# A minibinder at the surface of an Acinetobacter lipoprotein

The target is a lipoprotein from Acinetobacter, or possibly one domain of it. Its binding site is a broad face of strands bordered by a helix and several loops.

Target sequence: MKFSEFKIFSFILAITLSCSSIYANETVKSLYSTKAFLNICVSSRGNPELINKQAKNMGFIQMPNEYAAHFLKDYNGHAWMISSSEGKFVIIQLDNGVCSFFINKGNSTEIQKNLESWLPPESTGLTYKKEVYKDKNLTTTNYIISKNGKALETWIYTSSSEKNASLVAVISHQMN

Starting minibinder, 64 residues: MSVEDYFSLEEIDRVERHSLVGIYAKGDVEELKREFGDDKEAIKRKLRERYGFENVDSIYEVIM

Here is the predicted structure of the unmutated complex.
């Protein structure tokens, strides 16, 4: 009887620890995605030299040109990639000033909530407007950040609801 | 190391096109306005043809 109770207690404890580890891992991955986008794209304010510096500081490796072409399309620019315990990610910087962050796996709803928590509160004198458009399994939200009625920058979040997608979300930044 | 280890090539093209439609389509809108004037439906039809969007109305409002 008491030995059985000990075994049951140990089993319950192991389950609790496993669940905590799973939640912590998802939270870290979601937070990493948002912080990487903010630190590399947003903080660099469209400056290519700063984007490159911040990408390297976070351990990204510049992508070979033949692979980068898949992301750059008709624009000139650069691409960086990383594969780590945090996930698989690509950053691109287009010569039109767009900086985009591509996410392989993660909870797209949680990533979007984390991103939105960084939008300026009204006490800063900044405002933002939210524009949403959908097509098939894709949803894009534009966050147009303004001061005194003048648009300063746009954050763009696109998520896929497709099951087993290898590209779950893209977060982009553009100065106006 | 390979791009397909990260993302499918089809997903890169489709998702990026949707994400950045306002940037990619802006030049097209100016060209189409020169050709069709204020004929919004003709412009929307051409955008639908080029980008394959089913819901071009909401996209048109975003890129205008």
């Amino acid at each position: 009887m008491k030995f059985s109770e000990f075994k049951i207690f140990s089993f319950i404890l192991a389950i609790t620890l496993s669940c905590s580890s799973i939640y912590a891992n998802e939270t870290v991955k979601s937070l990493y995605s948002t912080k990487a986008f903010l630190n590399i794209c947003v903080s660099s304010r469209g400056n290519p030299e700063l984007i490159n510096k911040q990408a390297k500081n976070m351990g990204f490796i510049q992508m070979p040109n033949e692979y980068a072409a898949h992301f750059l399309k008709d624009y000139n620019g650069h691409a960086w990639m990383i594969s780590s315990s945090e996930g698989k990610f690509v950053i691109i910087q287009l010569d039109n000033g767009v900086c985009s962050f591509f996410i392989n796996k993660g909870n797209s709803t949680e990533i979007q909530k984390n991103l939105e928590s960084w939008l300026p509160p009204e006490s800063t004198g900044l405002t933002y407007k939210k524009e949403v458009y959908k097509d098939k399994n894709l949803t894009t939200t534009n966050y147009i950040i303004s001061k005194n009625g003048k648009a300063l920058e746009t954050w763009i979040y696109t998520s896929s609801s497709e099951k087993n997608a290898s590209l779950v979300a893209v977060i982009s930044h553009q100065m106006n | 190391m390979s791009v397909e280890d990260y993302f499918s090539l089809e997903e890169i093209d489709r998702v990026e096109r949707h994400s950045l439609v306002g940037i990619y389509a802006k030049g097209d809108v100016e060209e189409l306005k020169r050709e069709f004037g204020d004929d919004k439906e003709a412009i929307k039809r051409k955008l639908r043809e080029r980008y394959g969007f089913e819901n071009v109305d909401s996209i048109y409002e975003v890129i205008m």

The binder's N-terminal loop lies across target M81, K88 and V90. Its first helix runs past target F71, K73, F102 and L167 toward Y133, and a later loop meets target D135. All structures and binding effects described here come from computation rather than measurement, and may be mistaken. Each candidate is made from the running best, initially the starting design, and compared with it.

## The binder's loops and the target's helix

If M1W/Y6L is made, binding to the target is likely to be poorer. Binder Y6 rests against target M81, I82, K88, F89 and V90, with hydrogen bonds to I82, S83 and N104. Leucine, shorter and without a hydroxyl, keeps only the K88 contact. Binder W1 still touches target M81 but loses the backbone hydrogen bond to Y67. Position 6 gives up more, although either edit may contribute.

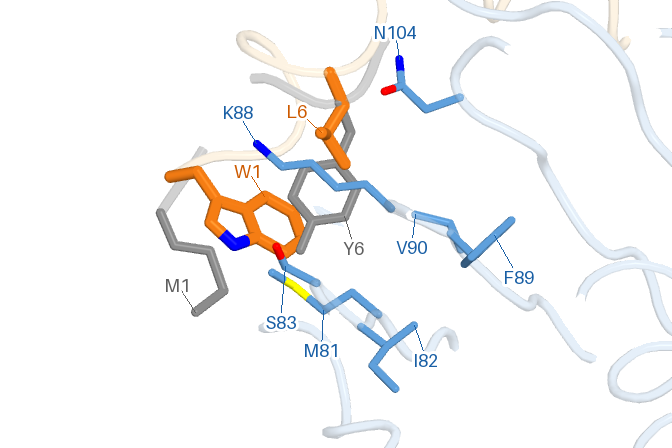
Y6L and M1W near target M81, K88 and V90, with old side chains in gray, new ones in orange and target residues in blue. Each close-up shows one of several predicted models, with close polar atoms joined by dashes; the text counts only contacts that most of the models share.

Introduced into the binder, I12W/G52Y gives a predicted affinity that is severely compromised. In the first helix, I12 sits against target H70 and F71. Tryptophan leaves H70 and reaches V90, F102 and L167, a target surface that binder F7 already occupies. Binder Y6 loses its hydrogen bonds to target I82 and S83, which suggests crowding of the N-terminal loop. In the later loop, Y52 replaces a flexible glycine and finds no lasting contact.

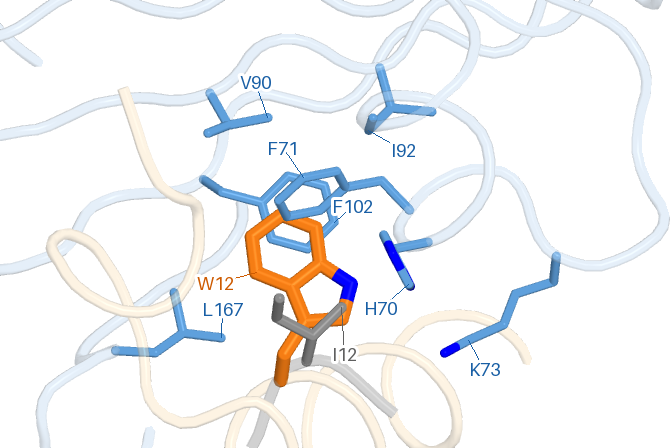
I12W among target H70, F71, V90, F102 and L167.

The pair I12G/E54H seems to hurt predicted binding badly, and the binder can no longer be placed reliably. Glycine removes the side chain that meets target H70 and F71 and tends to destabilize helices. Histidine removes a negative charge from the binder loop beside target K136. Both are plausible costs, but there are no trustworthy new contacts to distinguish them.

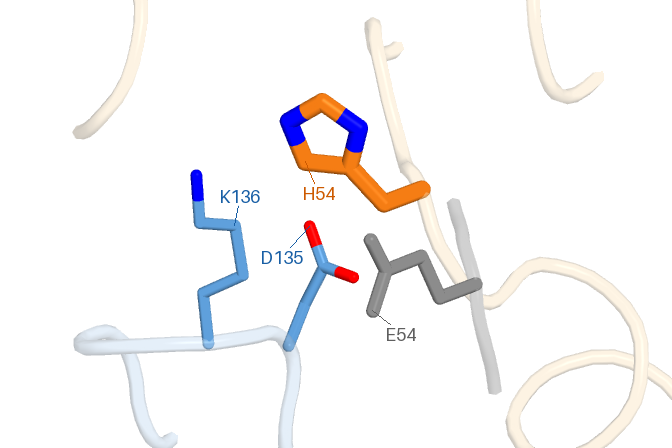
E54H beside target D135 and K136.

## The first helix along the target's strands

According to the structural model, E16Y/S19M decreases binding to the target. Binder E16 lies against target F71, K73 and F102, whereas tyrosine touches only K73. At binder position 19, methionine exchanges serine's contact with target T158 for V170, and binder N55 loses its backbone hydrogen bond to target D135. The larger side chains may seat the helix less well.

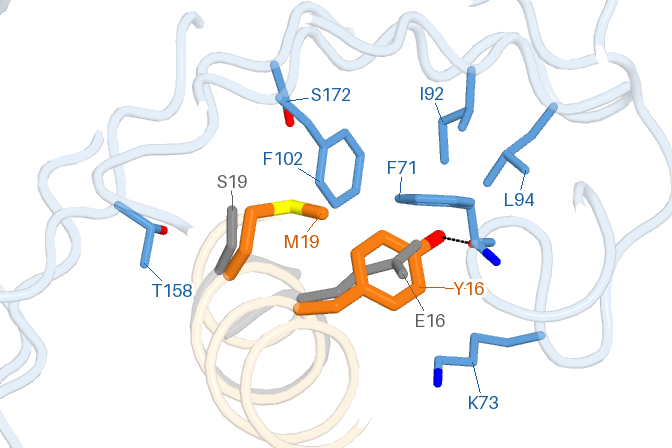
E16Y and S19M with target F71, K73, F102 and T158.

The D13E/F53W variant, set against the running best, is predicted to be a roughly equivalent binder and is not carried forward. The longer acid at helix position 13 preserves the salt bridge to target K73, and binder E16 now pairs with that lysine too. In the binder loop, W53 only grazes target D135, where phenylalanine makes firmer contact.

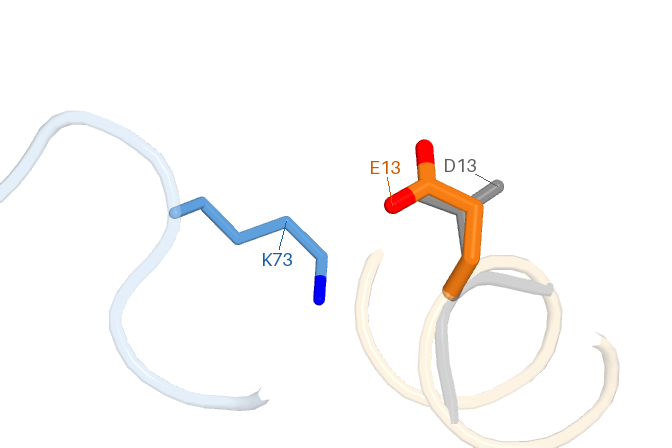
D13E next to target K73.

With E11N/E16W in place, the target is expected to be engaged far worse than by the running best. Binder E11 fits against the target's A165, S166 and L167 loop, hydrogen bonding to the backbone and side chain of S166. The shorter asparagine scarcely reaches this loop. Binder W16 adds contacts with target S100 and V170 and a hydrogen bond to the F71 backbone. These gains may fail to repay the loss at the loop, or the large ring may bring its own strain.

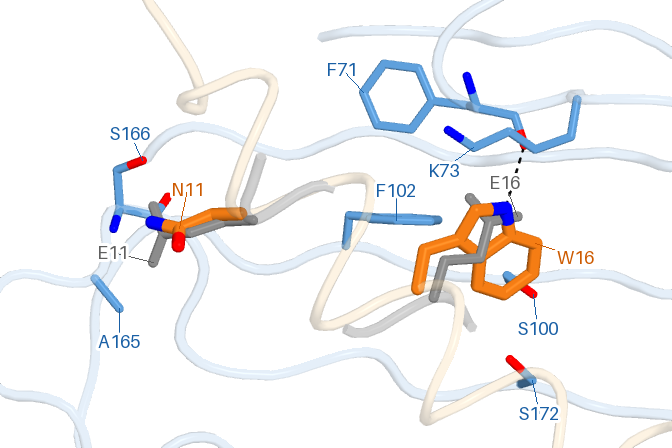
E16W and E11N with target F71, F102, A165 and S166.

If E11K/Y24L is made, binding is likely to be much poorer, and no dependable bound arrangement emerges. Reversing the charge of binder E11 looks attractive because target E162 is close by, but lysine cannot accept hydrogen bonds from target S166 as a carboxylate can. Leucine also removes the binder ring that leans on target Y75, so the cause may be shared.

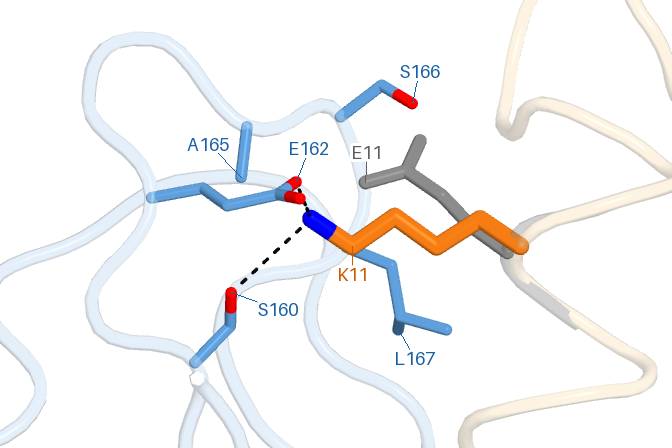
E11K near target E162, A165, S166 and L167.

Introduced into the binder, M1V/V15H lowers the computed affinity. On the helix, V15 meets target L138 and L167. Histidine keeps these, reaches target T158, S159 and V170, and hydrogen bonds to the L167 backbone, so its contacts alone do not explain the decline. Burying a polar ring between leucines may be costly, as may the loss of target M81 contact at binder V1.

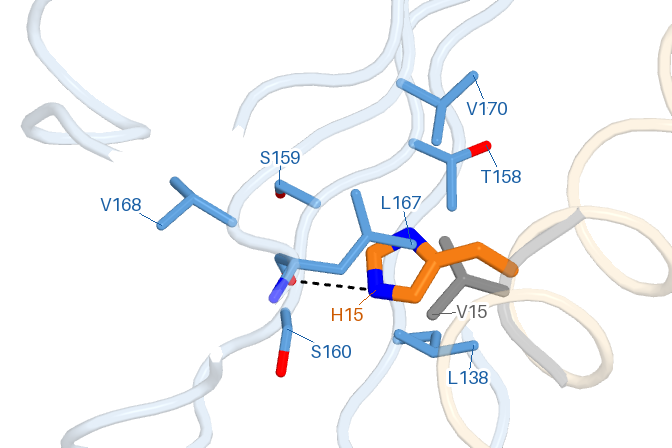
V15H among target L138, T158, L167 and V170.

The pair E16R/N55D seems to help predicted binding, and this candidate becomes the running best. Binder R16 retains target F71 and F102, leaves K73, and hydrogen bonds to the F71 backbone. In the binder loop, D55 keeps its backbone hydrogen bond to target D135 but loses the one to K134. Elsewhere, binder S19, I59 and I63 gain contacts with target V170, K134 and Y133, respectively. A closer overall fit may explain the gain, which cannot be assigned to either edit alone.

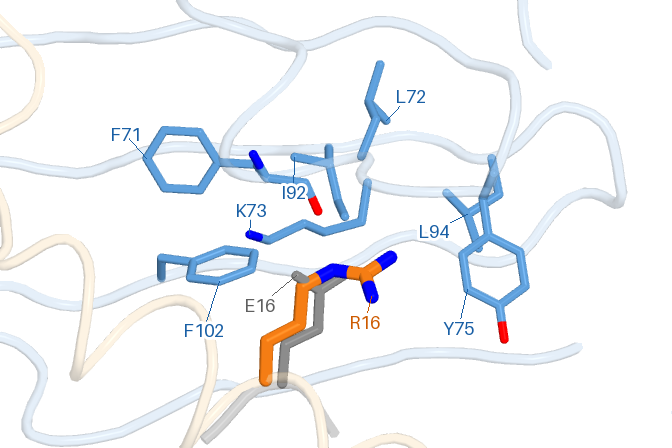
E16R with target F71, K73 and F102.

## Aromatic residues of the N-terminal loop and the helix end

According to the structural model, Y6S/S19Y sharply decreases binding, leaving the binder's position uncertain. Serine retains a hydroxyl but lacks the ring that spans target M81, K88 and V90. Tyrosine at binder position 19 puts a large ring where a small residue meets target T158 and V170. The pair probably empties one space while overfilling another.

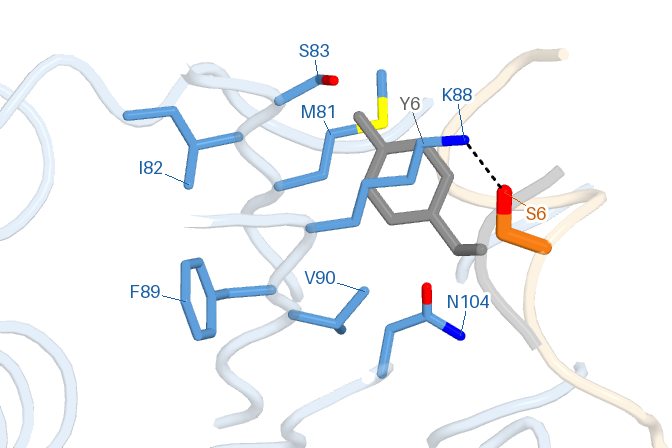
Y6S beside target M81, S83, K88 and V90.

The F7L/Y24F variant, set against the running best, is predicted to be a far weaker binder, with no convincing placement on the target. Binder F7 occupies a largely hydrophobic patch that includes target F71, V90, F102 and L167, which leucine may fill incompletely. At the helix end, F24 lacks the hydroxyl of Y24, a residue that hydrogen bonds to target N96 in the running best. Even conservative edits can be costly together.

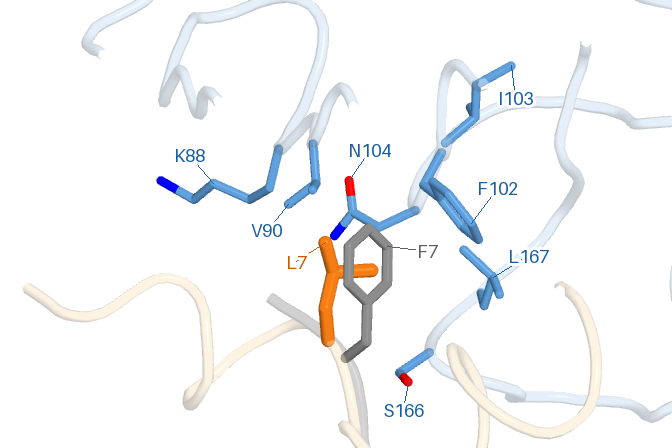
F7L among target V90, F102, N104 and L167.

With Y6E/F7E in place, modelled engagement of the target is far worse than by the running best, and the complex is again poorly defined. Both loop rings give way to acids. This presumably sacrifices their packing and sets charges, which prefer water, against nonpolar target residues such as V90 and F102.

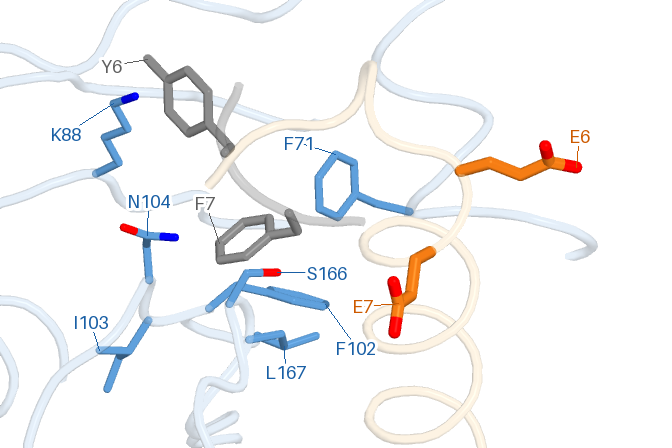
Y6E and F7E, overlaid on the earlier design's pose, with target F71, K88, F102 and L167.

If M1F/Y24N is made, binding is likely to be poorer. Binder F1 touches target Y67 and M81 but lacks methionine's backbone hydrogen bond to Y67. Binder N24 hardly reaches target Y75 and loses the hydrogen bond to N96. Binder H18, S19 and V21 also shed contacts, suggesting that the helix loosens.

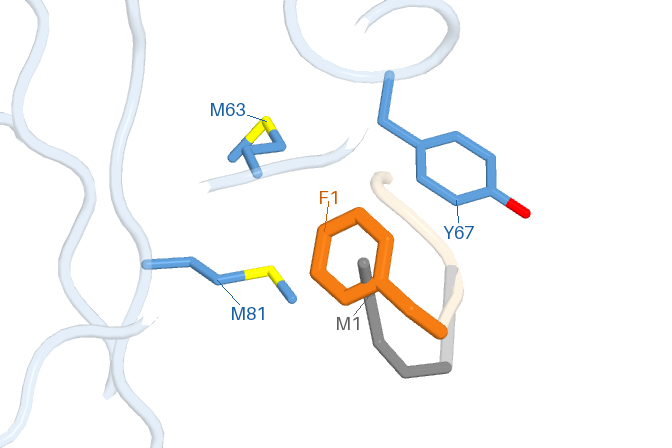
M1F near target M63, Y67 and M81.

## Polar contacts along the first helix

Introduced into the binder, D13E/S19A gives a predicted affinity that is greatly reduced. The salt bridge to target K73 survives. Alanine still touches target T158 but loses V170, while binder R16 loses its hydrogen bond to target F71 and its contact with F102. Since D13E is tolerated alongside F53W, suspicion falls on the missing serine hydroxyl, though neither edit is tested alone.

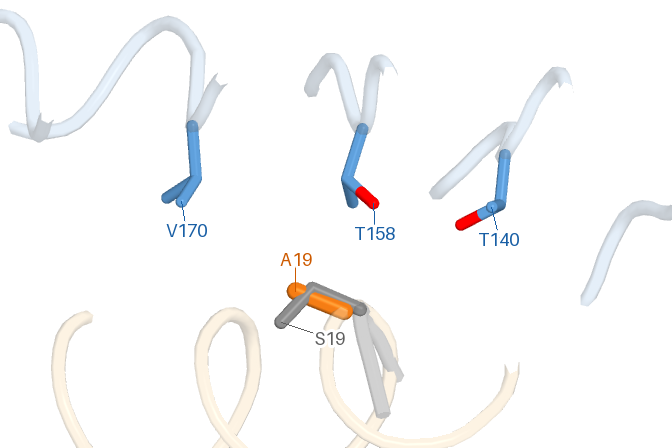
S19A with target T140, T158 and V170.

The pair R16E/G22K appears to help binding in the prediction and becomes the running best, with N55D retained. Binder G22 offers a backbone hydrogen bond to target N142, whereas lysine forms a salt bridge with target E131 and generally suits a helix better. The restored E16 gives up target F71 and lies against K73 and F102, and binder H18 gains hydrogen bonds to target Y133 and D135. The new charge pair is a plausible source of the gain, although the reversal at position 16 may also contribute.

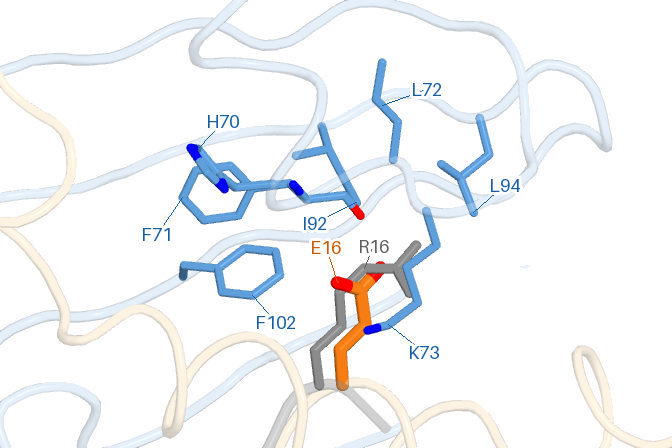
R16E beside target F71, K73 and F102.

## The surface around target L167

According to the structural model, E11R/V15D greatly decreases binding, and no reliable complex is found. Arginine could complement target E162, but it removes the carboxylate that engages S166. Aspartate at binder position 15 would sit between target L138 and L167, where burying a charge is probably expensive.

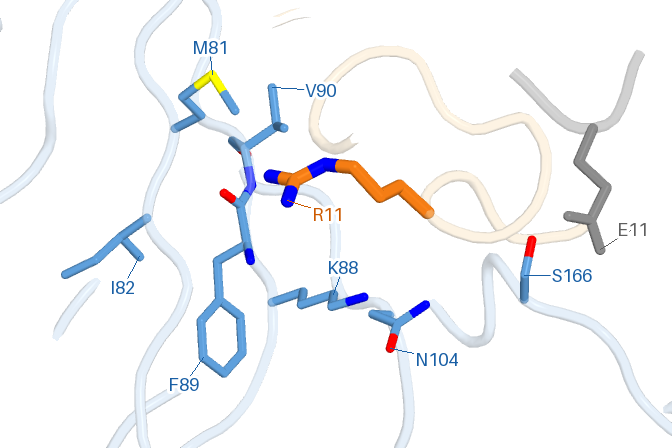
E11R, overlaid on the earlier design's pose, with target K88, V90, N104 and S166.

The F7Y/D13V variant, set against the running best, is predicted to be a comparable binder and is not kept. Binder Y7 preserves most of the ring's contacts and hydrogen bonds to the backbones of target K88, V90 and F102. Valine gives up the salt bridge to target K73, and binder Y6 loses contact with target F89 and its hydrogen bond to N104. Gains and losses may cancel, or both edits may matter little.

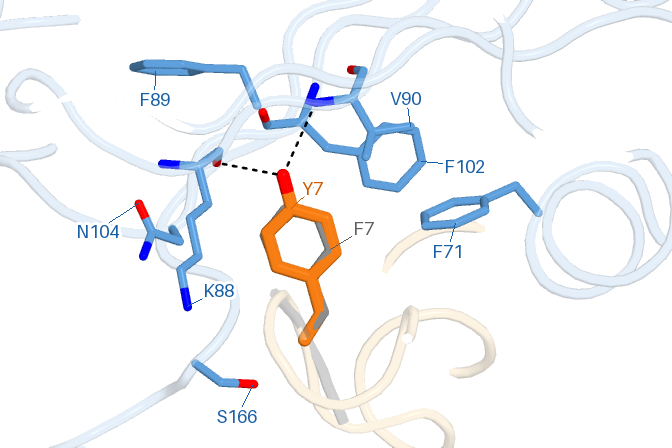
F7Y among target F71, K88, V90 and F102.

## The whole interface

The best design overall carries G22K/N55D, with position 16 back at glutamate. It is predicted to bind far better than the starting design, and its interface is modelled with confidence.

Final sequence: MSVEDYFSLEEIDRVERHSLVKIYAKGDVEELKREFGDDKEAIKRKLRERYGFEDVDSIYEVIM

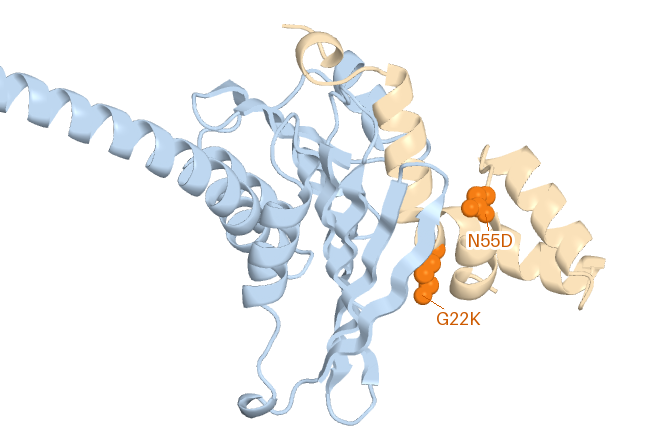
The final complex, with the target in pale blue, the binder in pale orange and the changed side chains, K22 and D55, as orange spheres.

Because the edits come in pairs, preferences at single positions remain inferences. The predictions favor aromatic rings in the binder's N-terminal loop: tyrosine at 6 against target M81 and K88, and phenylalanine or tyrosine at 7 over target F71, V90 and F102. Along the first helix, they favor glutamate at 11 for target S166, medium-sized aliphatic residues at 12 and 15, a small polar serine at 19 for target T158, and tyrosine at 24 for target Y75. Binder H18, never edited, contacts the target extensively around Y133 and T140.

The favored combination adds lysine at binder position 22, facing target E131, and aspartate at 55. Binder position 16 accommodates glutamate or arginine, and positions 13 and 53 appear to allow some variation. The predictions disfavor candidates that remove the rings at 6 or 7, replace M1 or E11, put a polar residue at 15, shrink 12 or 19, or introduce bulky rings at 12, 16 or 19, even when those rings reach more of the target.